The target is the CRISPR-associated protein Cas4 from Thermus.

Target sequence: MALELARWWEDNRGKHHLSEEALFHPEHRYAGRVDLVARLGGRLVVVDLKTSAQVYPEHLLQVGAYALALQAEGIAVEGGYVVVLRKGVQVAEVPLEPAAEAFLGLLAVHRFLKGLKATP

Starting binder sequence: MEVLSEDDWDDLFELLDRFFSFAFGGLDDGETPVEEVLRRLASSPPFRRFFEALGRIFRANPELYRAFVERLRRRRR

Structure prediction before any mutation:
């Protein structure tokens, strides 16, 4: 596990930028915590580490939300990855634009539904 | 002026399971195309943009869609 992650990092010329950083998007008003922001061969990317059995859609949405918040703070991330650390290393590249759009859509639906419960 | 905190993200993501469980209502079929599921969910205009973005993710990641459907099927017995 650790050796395979280190190999992936080296193969992509990884350089640390930020880790375990609190995030807030001021317009959409959501907070989170990003695992890692790294430079991979010149590209600034979000890397999210998971111990689940596999990658699921919420993992991609989460990375999209992180990237959007980082961009709002002036940190120009241009890519994202979900890295699953179970029996080897699985890497899924995140399409940031659709992931952020899906997250914001889900957030809007969530808020609409909560508004119905709050208003008798 | 609601702030979604980190502690609320699990509640947010449970909506994915609920929407897709609704779309699979009466069907016990992990082979249903993502386009058909999204068509059922997108009948409501306020949700259309969300489901279209999610559809783009699933079309780019067919294994992700299959994993998600398998998770839903396991929960239904």
């Amino acid at each position: 596990m650790a050796l395979e992650l280190a190999r992936w990092w080296e193969d992509n010329r990884g350089k640390h930028h930020l880790s375990e950083e609190a995030l807030f998007h001021p317009e959409h008003r959501y907070a989170g915590r990003v695992d890692l922001v790294a430079r991979l061969g010149g590209r600034l990317v979000v890397v999210d580490l998971k111990t689940s059995a596999q990658v699921y859609p919420e993992h991609l949405l989460q990375v999209g939300a992180y990237a959007l918040a980082l961009q709002a703070e002036g940190i120009a991330v241009e890519g994202g990855y979900v890295v699953v650390l179970r029996k080897g290393v699985q890497v899924a590249e995140v399409p940031l634009e659709p992931a952020a759009e899906a997250f914001l859509g889900l957030l809007a639906v969530h808020r609409f539904l909560k508004g119905l419960k709050a208003t008798p | 002026m609601e702030v979604l905190s980190e502690d609320d993200w699990d509640d947010l993501f449970e909506l994915l399971d609920r929407f897709f469980s609704f779309a699979f209502g009466g069907l016990d079929d992990g082979e249903t195309p993502v386009e058909e599921v999204l068509r059922r969910l997108a009948s409501s205009p306020p949700f259309r943009r969300f489901f279209e973005a999610l559809g783009r993710i699933f079309r780019a990641n067919p294994e992700l869609y299959r994993a998600f459907v398998e998770r839903l099927r396991r929960r239904r017995r």

All structures and outcomes here are computed, so each judgment of binding is a prediction rather than a measurement.

## Step 1: L4M, W9E, L41I

The starting binder, our reference, takes three substitutions. Its L4 pairs backbones with target R29 and A31 and packs against Y30 and L107. W9 lies against target Q62, A65, Y66 and F103 and hydrogen-bonds to the A31 backbone, while L41 has no steady contact.

With L4M, W9E and L41I, predicted binding gets worse. No reliable pose emerges. I suspect W9E, since glutamate cannot fill the space of an indole ring, but the three are not separated.

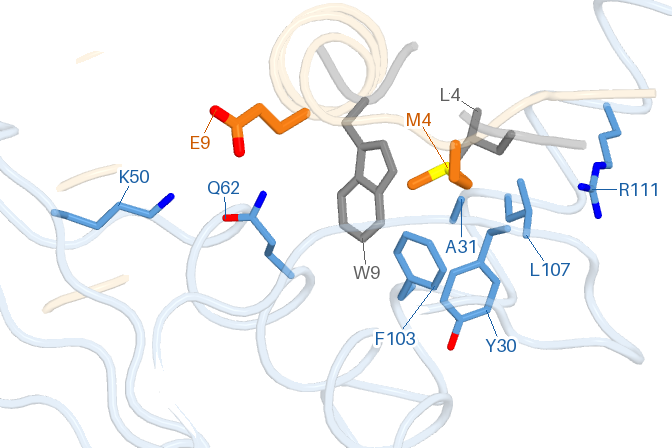
L4M and W9E are laid onto the earlier pose near target Y30, Q62 and F103, with old side chains gray, new ones orange and target residues blue. Each close-up shows one of several predicted models, with close polar atoms joined by dashes; the text goes by what most predictions agree on, which may be fewer bonds.

## Step 2: F47L, F50Q

Both phenylalanines sit on binder helix 3, F47 touching target V109 and F50 covering A102, G105 and L106.

Between the reference and the F47L/F50Q variant, the prediction favors the reference by far. The variant cannot be placed with confidence. Target glycine and alanine leave a shallow nonpolar surface that should suit a flat ring better than a polar amide.

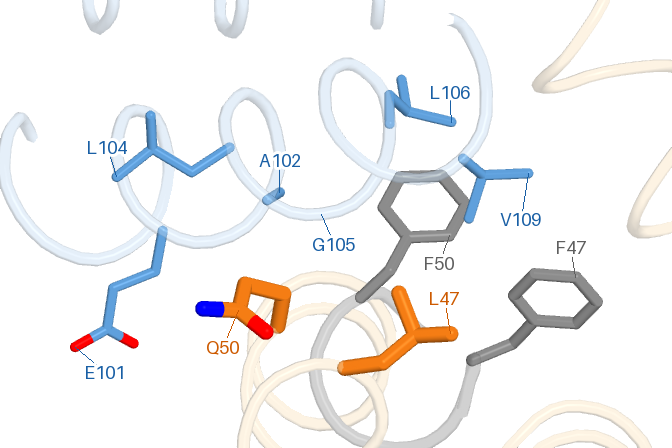
F50Q and F47L are shown with target A102, G105, L106 and V109.

## Step 3: E2Y, I57F, F58L

Binder E2 forms a salt bridge with target K114 and a backbone hydrogen bond to R111. I57 rests on target P98 and A99, and F58 on P57.

The computed verdict on E2Y, I57F and F58L is strongly destabilizing for binding. The pose is uncertain, so the lost charge and the reshaped packing against the prolines both remain possible causes.

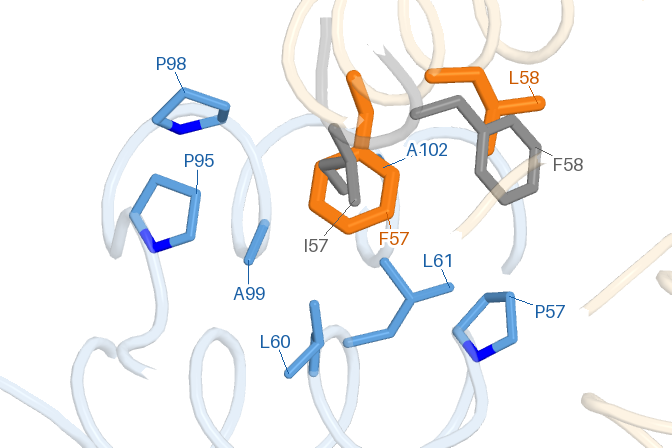
I57F and F58L appear beside target P57, P98 and A99.

## Step 4: E6N, F50N, A67S

E6, on binder helix 1, forms a salt bridge with target R33. F50 covers the patch around target G105, and A67, on helix 4, touches target Q54 and Y56.

For E6N, F50N and A67S together, modelled binding weakens. There is no dependable pose. A second setback with an amide at 50 suggests a need for nonpolar bulk there, though neither step isolates it.

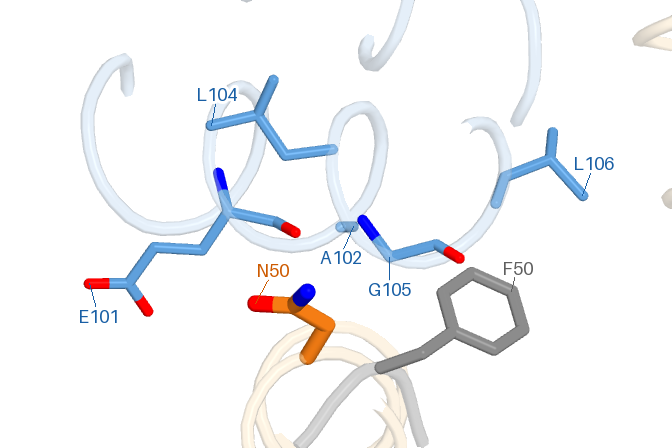
F50N is drawn with target A102, G105 and L106.

## Step 5: E6Q, L15I

Binder E6 again starts paired with target R33, while L15, further along helix 1, packs against target L106 and H110.

Of the reference and the E6Q/L15I variant, the reference is the better predicted binder. The variant finds no convincing placement. Glutamine keeps the length of glutamate but loses its charge, and isoleucine branches closer to the backbone than leucine. Either difference could matter.

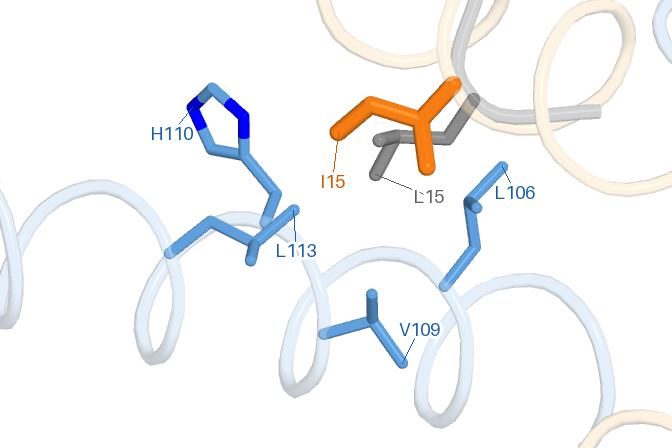
L15I is seen against target L106, V109, H110 and L113.

## Step 6: L4M, L16I, A53G

L4, in the binder's N-terminal loop, lies against target Y30 and L107. L16 touches target E58 and L106, and A53 touches E101 and A102.

L4M, L16I and A53G are predicted to be strongly stabilizing for binding, and this variant becomes the reference. M4 keeps the backbone pairing and also reaches target F103, plausibly because its flexible side chain extends further. I16 keeps the same partners, and G53 only grazes the target. Binder L15, F19 and R49 gain contacts with target L113, L106 and E101 respectively, while R56 loses its salt bridge to E101. The credit belongs to the set.

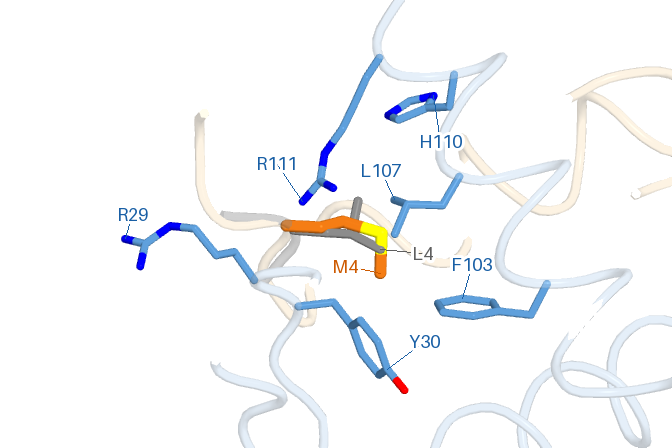
L4M is shown among target R29, Y30, F103 and L107.

## Step 7: G53D, L54T, R56V

On binder helix 3, G53 brushes target P98 and A102, and L54 brushes P57, L61 and A102. R56 now pairs with target E97 and packs on P98.

With G53D, L54T and R56V, predicted binding falls sharply. D53 lies against target P95 and P98, T54 makes only slight contact, and V56 has no steady partner. Removing a positive charge and adding a negative one near target E97 and E101 probably hurts.

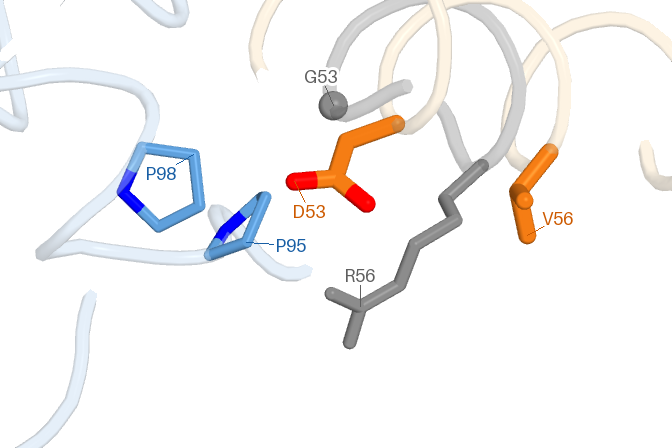
G53D and R56V are shown near target P95 and P98, with the old binder laid onto the new pose.

## Step 8: L41K, L64M, R71K

Binder L41 has no steady contact. On helix 4, L64 packs against target V55, Y56, P57 and L60, while R71 lies on Y56 and pairs with E58.

Set against the L41K/L64M/R71K variant, the reference is expected to bind far better. M64 and K71 keep the same partners, and K41 has no steady one. Binder M4, W9 and F47 lose contacts with target F103, Y30 and V109 respectively. That hints at a wider loosening, but the local contacts do not explain so large a drop.

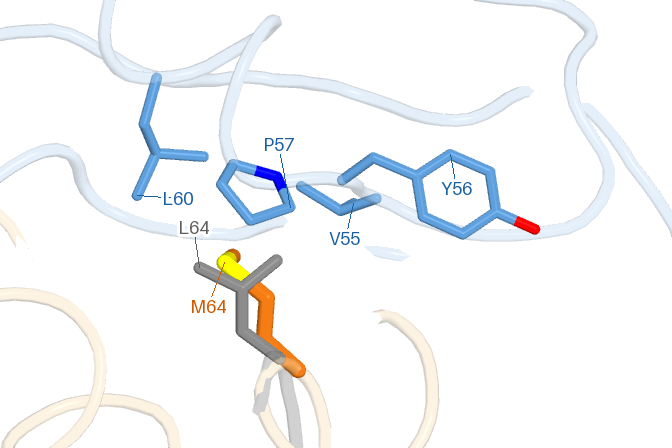
L64M is drawn against target V55, Y56, P57 and L60.

## Step 9: E2L, L54H

Binder E2 engages target R111 and K114, while L54 sits just within reach of target P57, L61 and A102.

The modelled effect of E2L with L54H is strongly destabilizing. No trustworthy pose results. Leucine cannot form the salt bridge, and histidine brings polar atoms into nonpolar surroundings, so both may contribute.

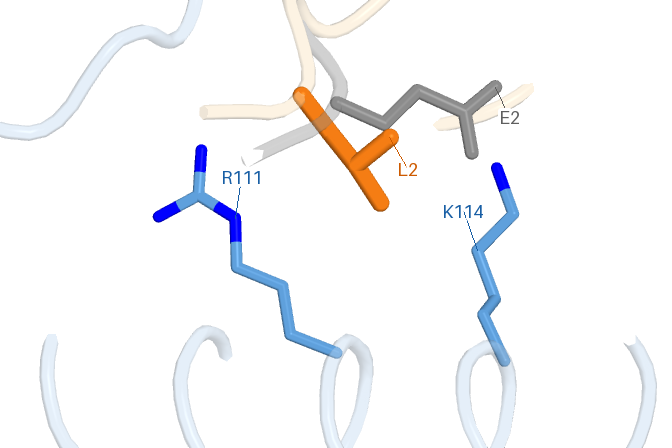
E2L appears beside target R111 and K114.

## Step 10: W9E, F13E, L64V

Binder W9 sits among target Y30, Q62, A65, Y66 and F103. F13 covers target E58, L61, Q62 and L106, and L64 rests on the patch around P57.

After W9E, F13E and L64V, predicted binding stays about where it was, and the reference is kept. The pose shifts, however. E9 moves to target F24, and E13 hydrogen-bonds to Y66 and the R33 backbone, while V64 keeps its partners. Binder D10 and L12 now pair backbones with target A31, and M1 and E2 lose contacts. The new arrangement seems to compensate for the missing rings.

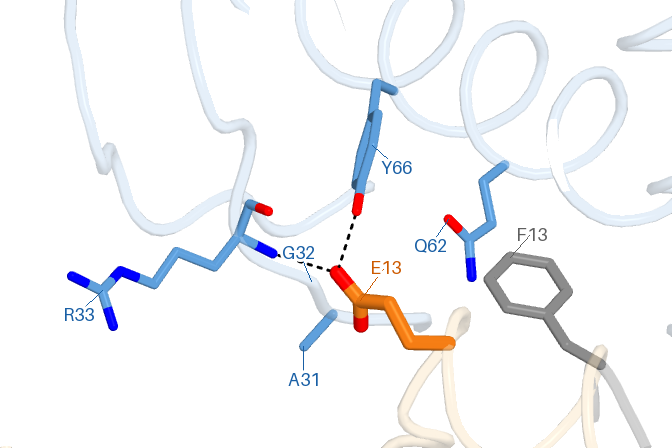
F13E is shown near target R33, Q62 and Y66, with the old binder laid onto the new pose.

## Step 11: L54Y, R71V

Binder L54 lightly touches target P57, L61 and A102, and R71 engages target Y56 and E58.

Of the reference and the L54Y/R71V variant, the predicted advantage lies heavily with the reference. The variant's placement is unresolved. Tyrosine may crowd position 54, and valine cannot pair with E58. Three replacements of L54 have now accompanied large drops, so it may matter more than its light contacts suggest.

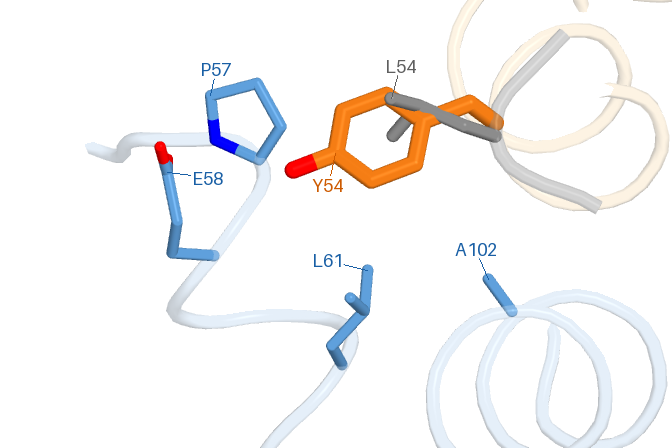
L54Y is seen with target P57, E58, L61 and A102.

## Step 12: E6L, L15F

Binder E6 packs on target G32 and holds R33 by a salt bridge and a hydrogen bond to its backbone. L15 touches target L106, H110 and L113.

E6L with L15F is computed to be strongly destabilizing for binding. L6 keeps only the G32 contact, and F15 trades H110 for V109. Binder I16 loses target E58, and F19 loses L106 and V109. The larger ring may displace its neighbors, compounding the loss of the salt bridge.

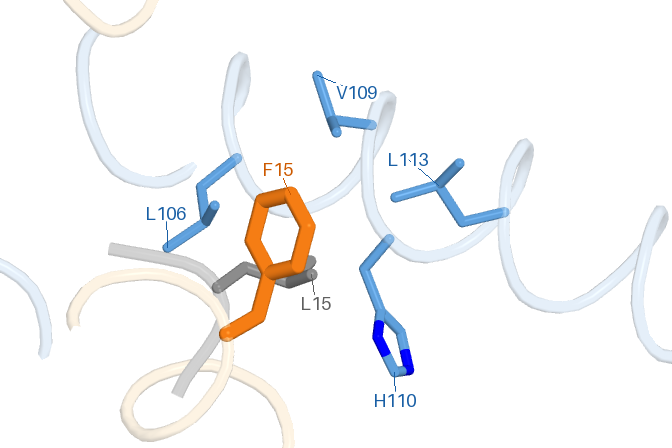
L15F is drawn among target L106, V109, H110 and L113.

## Step 13: M4F, I57T

Binder M4 fits against target Y30, F103 and L107, and I57 against P98 and A99.

With M4F and I57T, modelled binding gets much worse. No pose is reliable enough to read. A rigid ring may not fit where leucine and methionine do, and threonine offers the target proline less nonpolar surface.

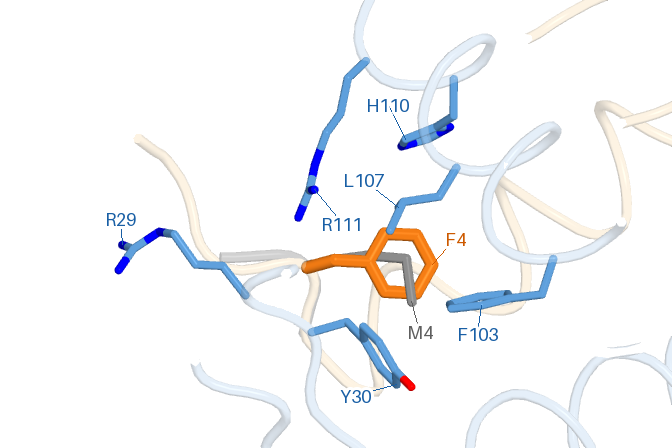
M4F is shown near target Y30, F103 and L107.

## Step 14: L41I, L64V

L41, on binder helix 2, still lacks a steady partner, and L64 contacts target V55, Y56, P57 and L60.

Between the reference and the L41I/L64V variant, the variant is the better predicted binder and becomes the reference. I41 packs against target V109, F112 and L113, while V64 keeps all its partners. Binder I57 and N61 reach target L60, and D8 pairs with K114, although F19 loses L106. Perhaps isoleucine extends the hydrophobic interface while the smaller valine lets the binder settle closer.

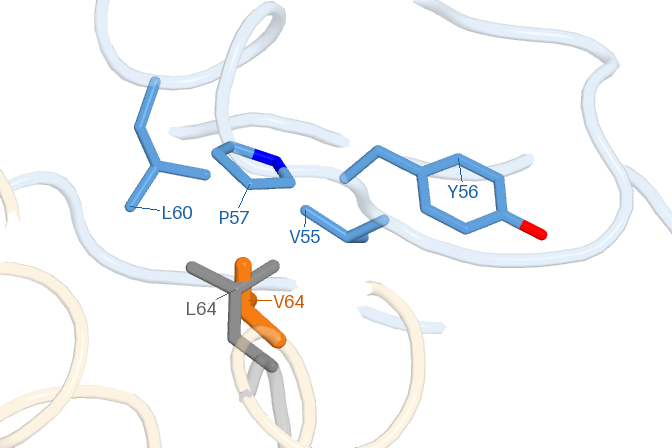
L64V appears against target V55, Y56, P57 and L60.

## Step 15: F47A, N61H

Binder F47 now only skims target V109, and N61, in the loop before helix 4, touches target L60.

The prediction for F47A with N61H is stabilizing, and this variant takes over as the reference. H61 packs on target A92 and hydrogen-bonds to the E93 backbone. A47 still skims V109, and binder F19 regains target L106. Histidine probably adds a foothold on the target strand, while the ring at 47 seems dispensable here.

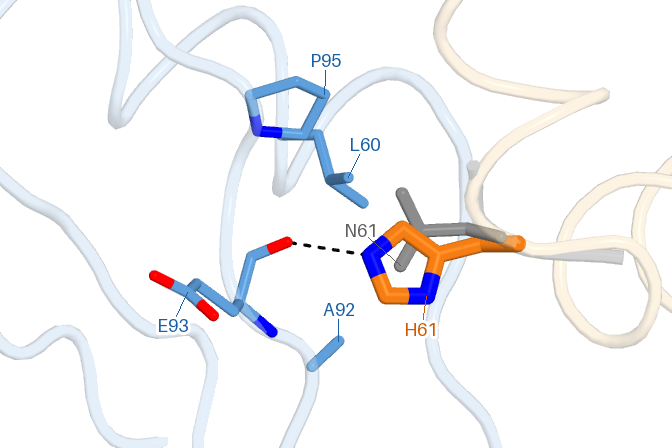
N61H is shown with target L60, A92, E93 and P95.

## Step 16: E6V, W9E

Binder E6 contacts target G32 and R33, and W9 fills the site lined by target Y30, Q62, A65, Y66 and F103.

With E6V and W9E, predicted binding weakens, so the reference stands. V6 moves into the tryptophan's site, and E9 forms a salt bridge with target K50. Binder M4 loses target Y30 and F103, and L12 loses L106. This segment appears to slip, with valine an incomplete replacement for the indole.

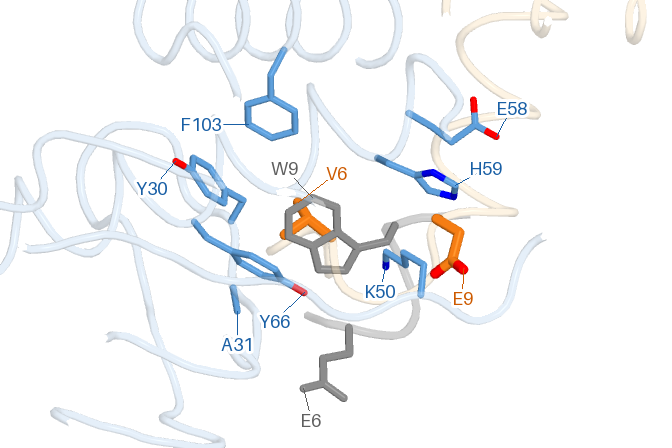
W9E and E6V are shown near target Y30, K50, Y66 and F103, with the old binder laid onto the new pose.

## The resulting design

The best design comes from step 15 and carries L4M, L16I, L41I, F47A, A53G, N61H and L64V. It has a confidently modelled interface and is predicted to bind far better than the start.

Final binder sequence: MEVMSEDDWDDLFELIDRFFSFAFGGLDDGETPVEEVLRRIASSPPARRFFEGLGRIFRAHPEVYRAFVERLRRRRR

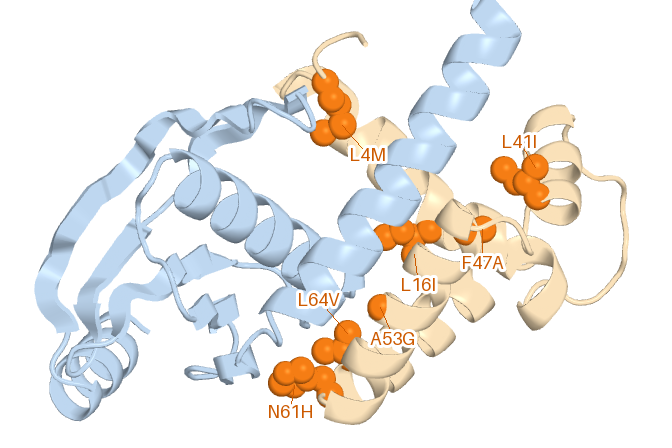
The final complex shows the target in pale blue and the binder in pale orange, with side chains that differ from the start as orange spheres.

## What this target wants

The predictions favor broad nonpolar coverage of the target helix from A102 to L113, supplied by binder L12, L15, I16, F19, I41 and F50. They also favor an N-terminal loop paired with target R29 and A31, a flexible methionine at 4 and tryptophan at 9. Around target P57, L60 and P98, the preferred binder side chains are aliphatic at 54, 57 and 64 and aromatic at 58, with H61 reaching the E93 backbone.

At the edges, the models favor complementary charges: binder E2 with target K114, E6 with R33, R49 with E101, R56 with E97 and R71 with E58. They argue against removing those charges, putting amides at 50, adding acid at 53 or introducing rings at 4, 15, 54 or 57. Glutamate at 9 breaks even only in a shifted pose. Because every step combines substitutions, each single-residue preference remains an inference.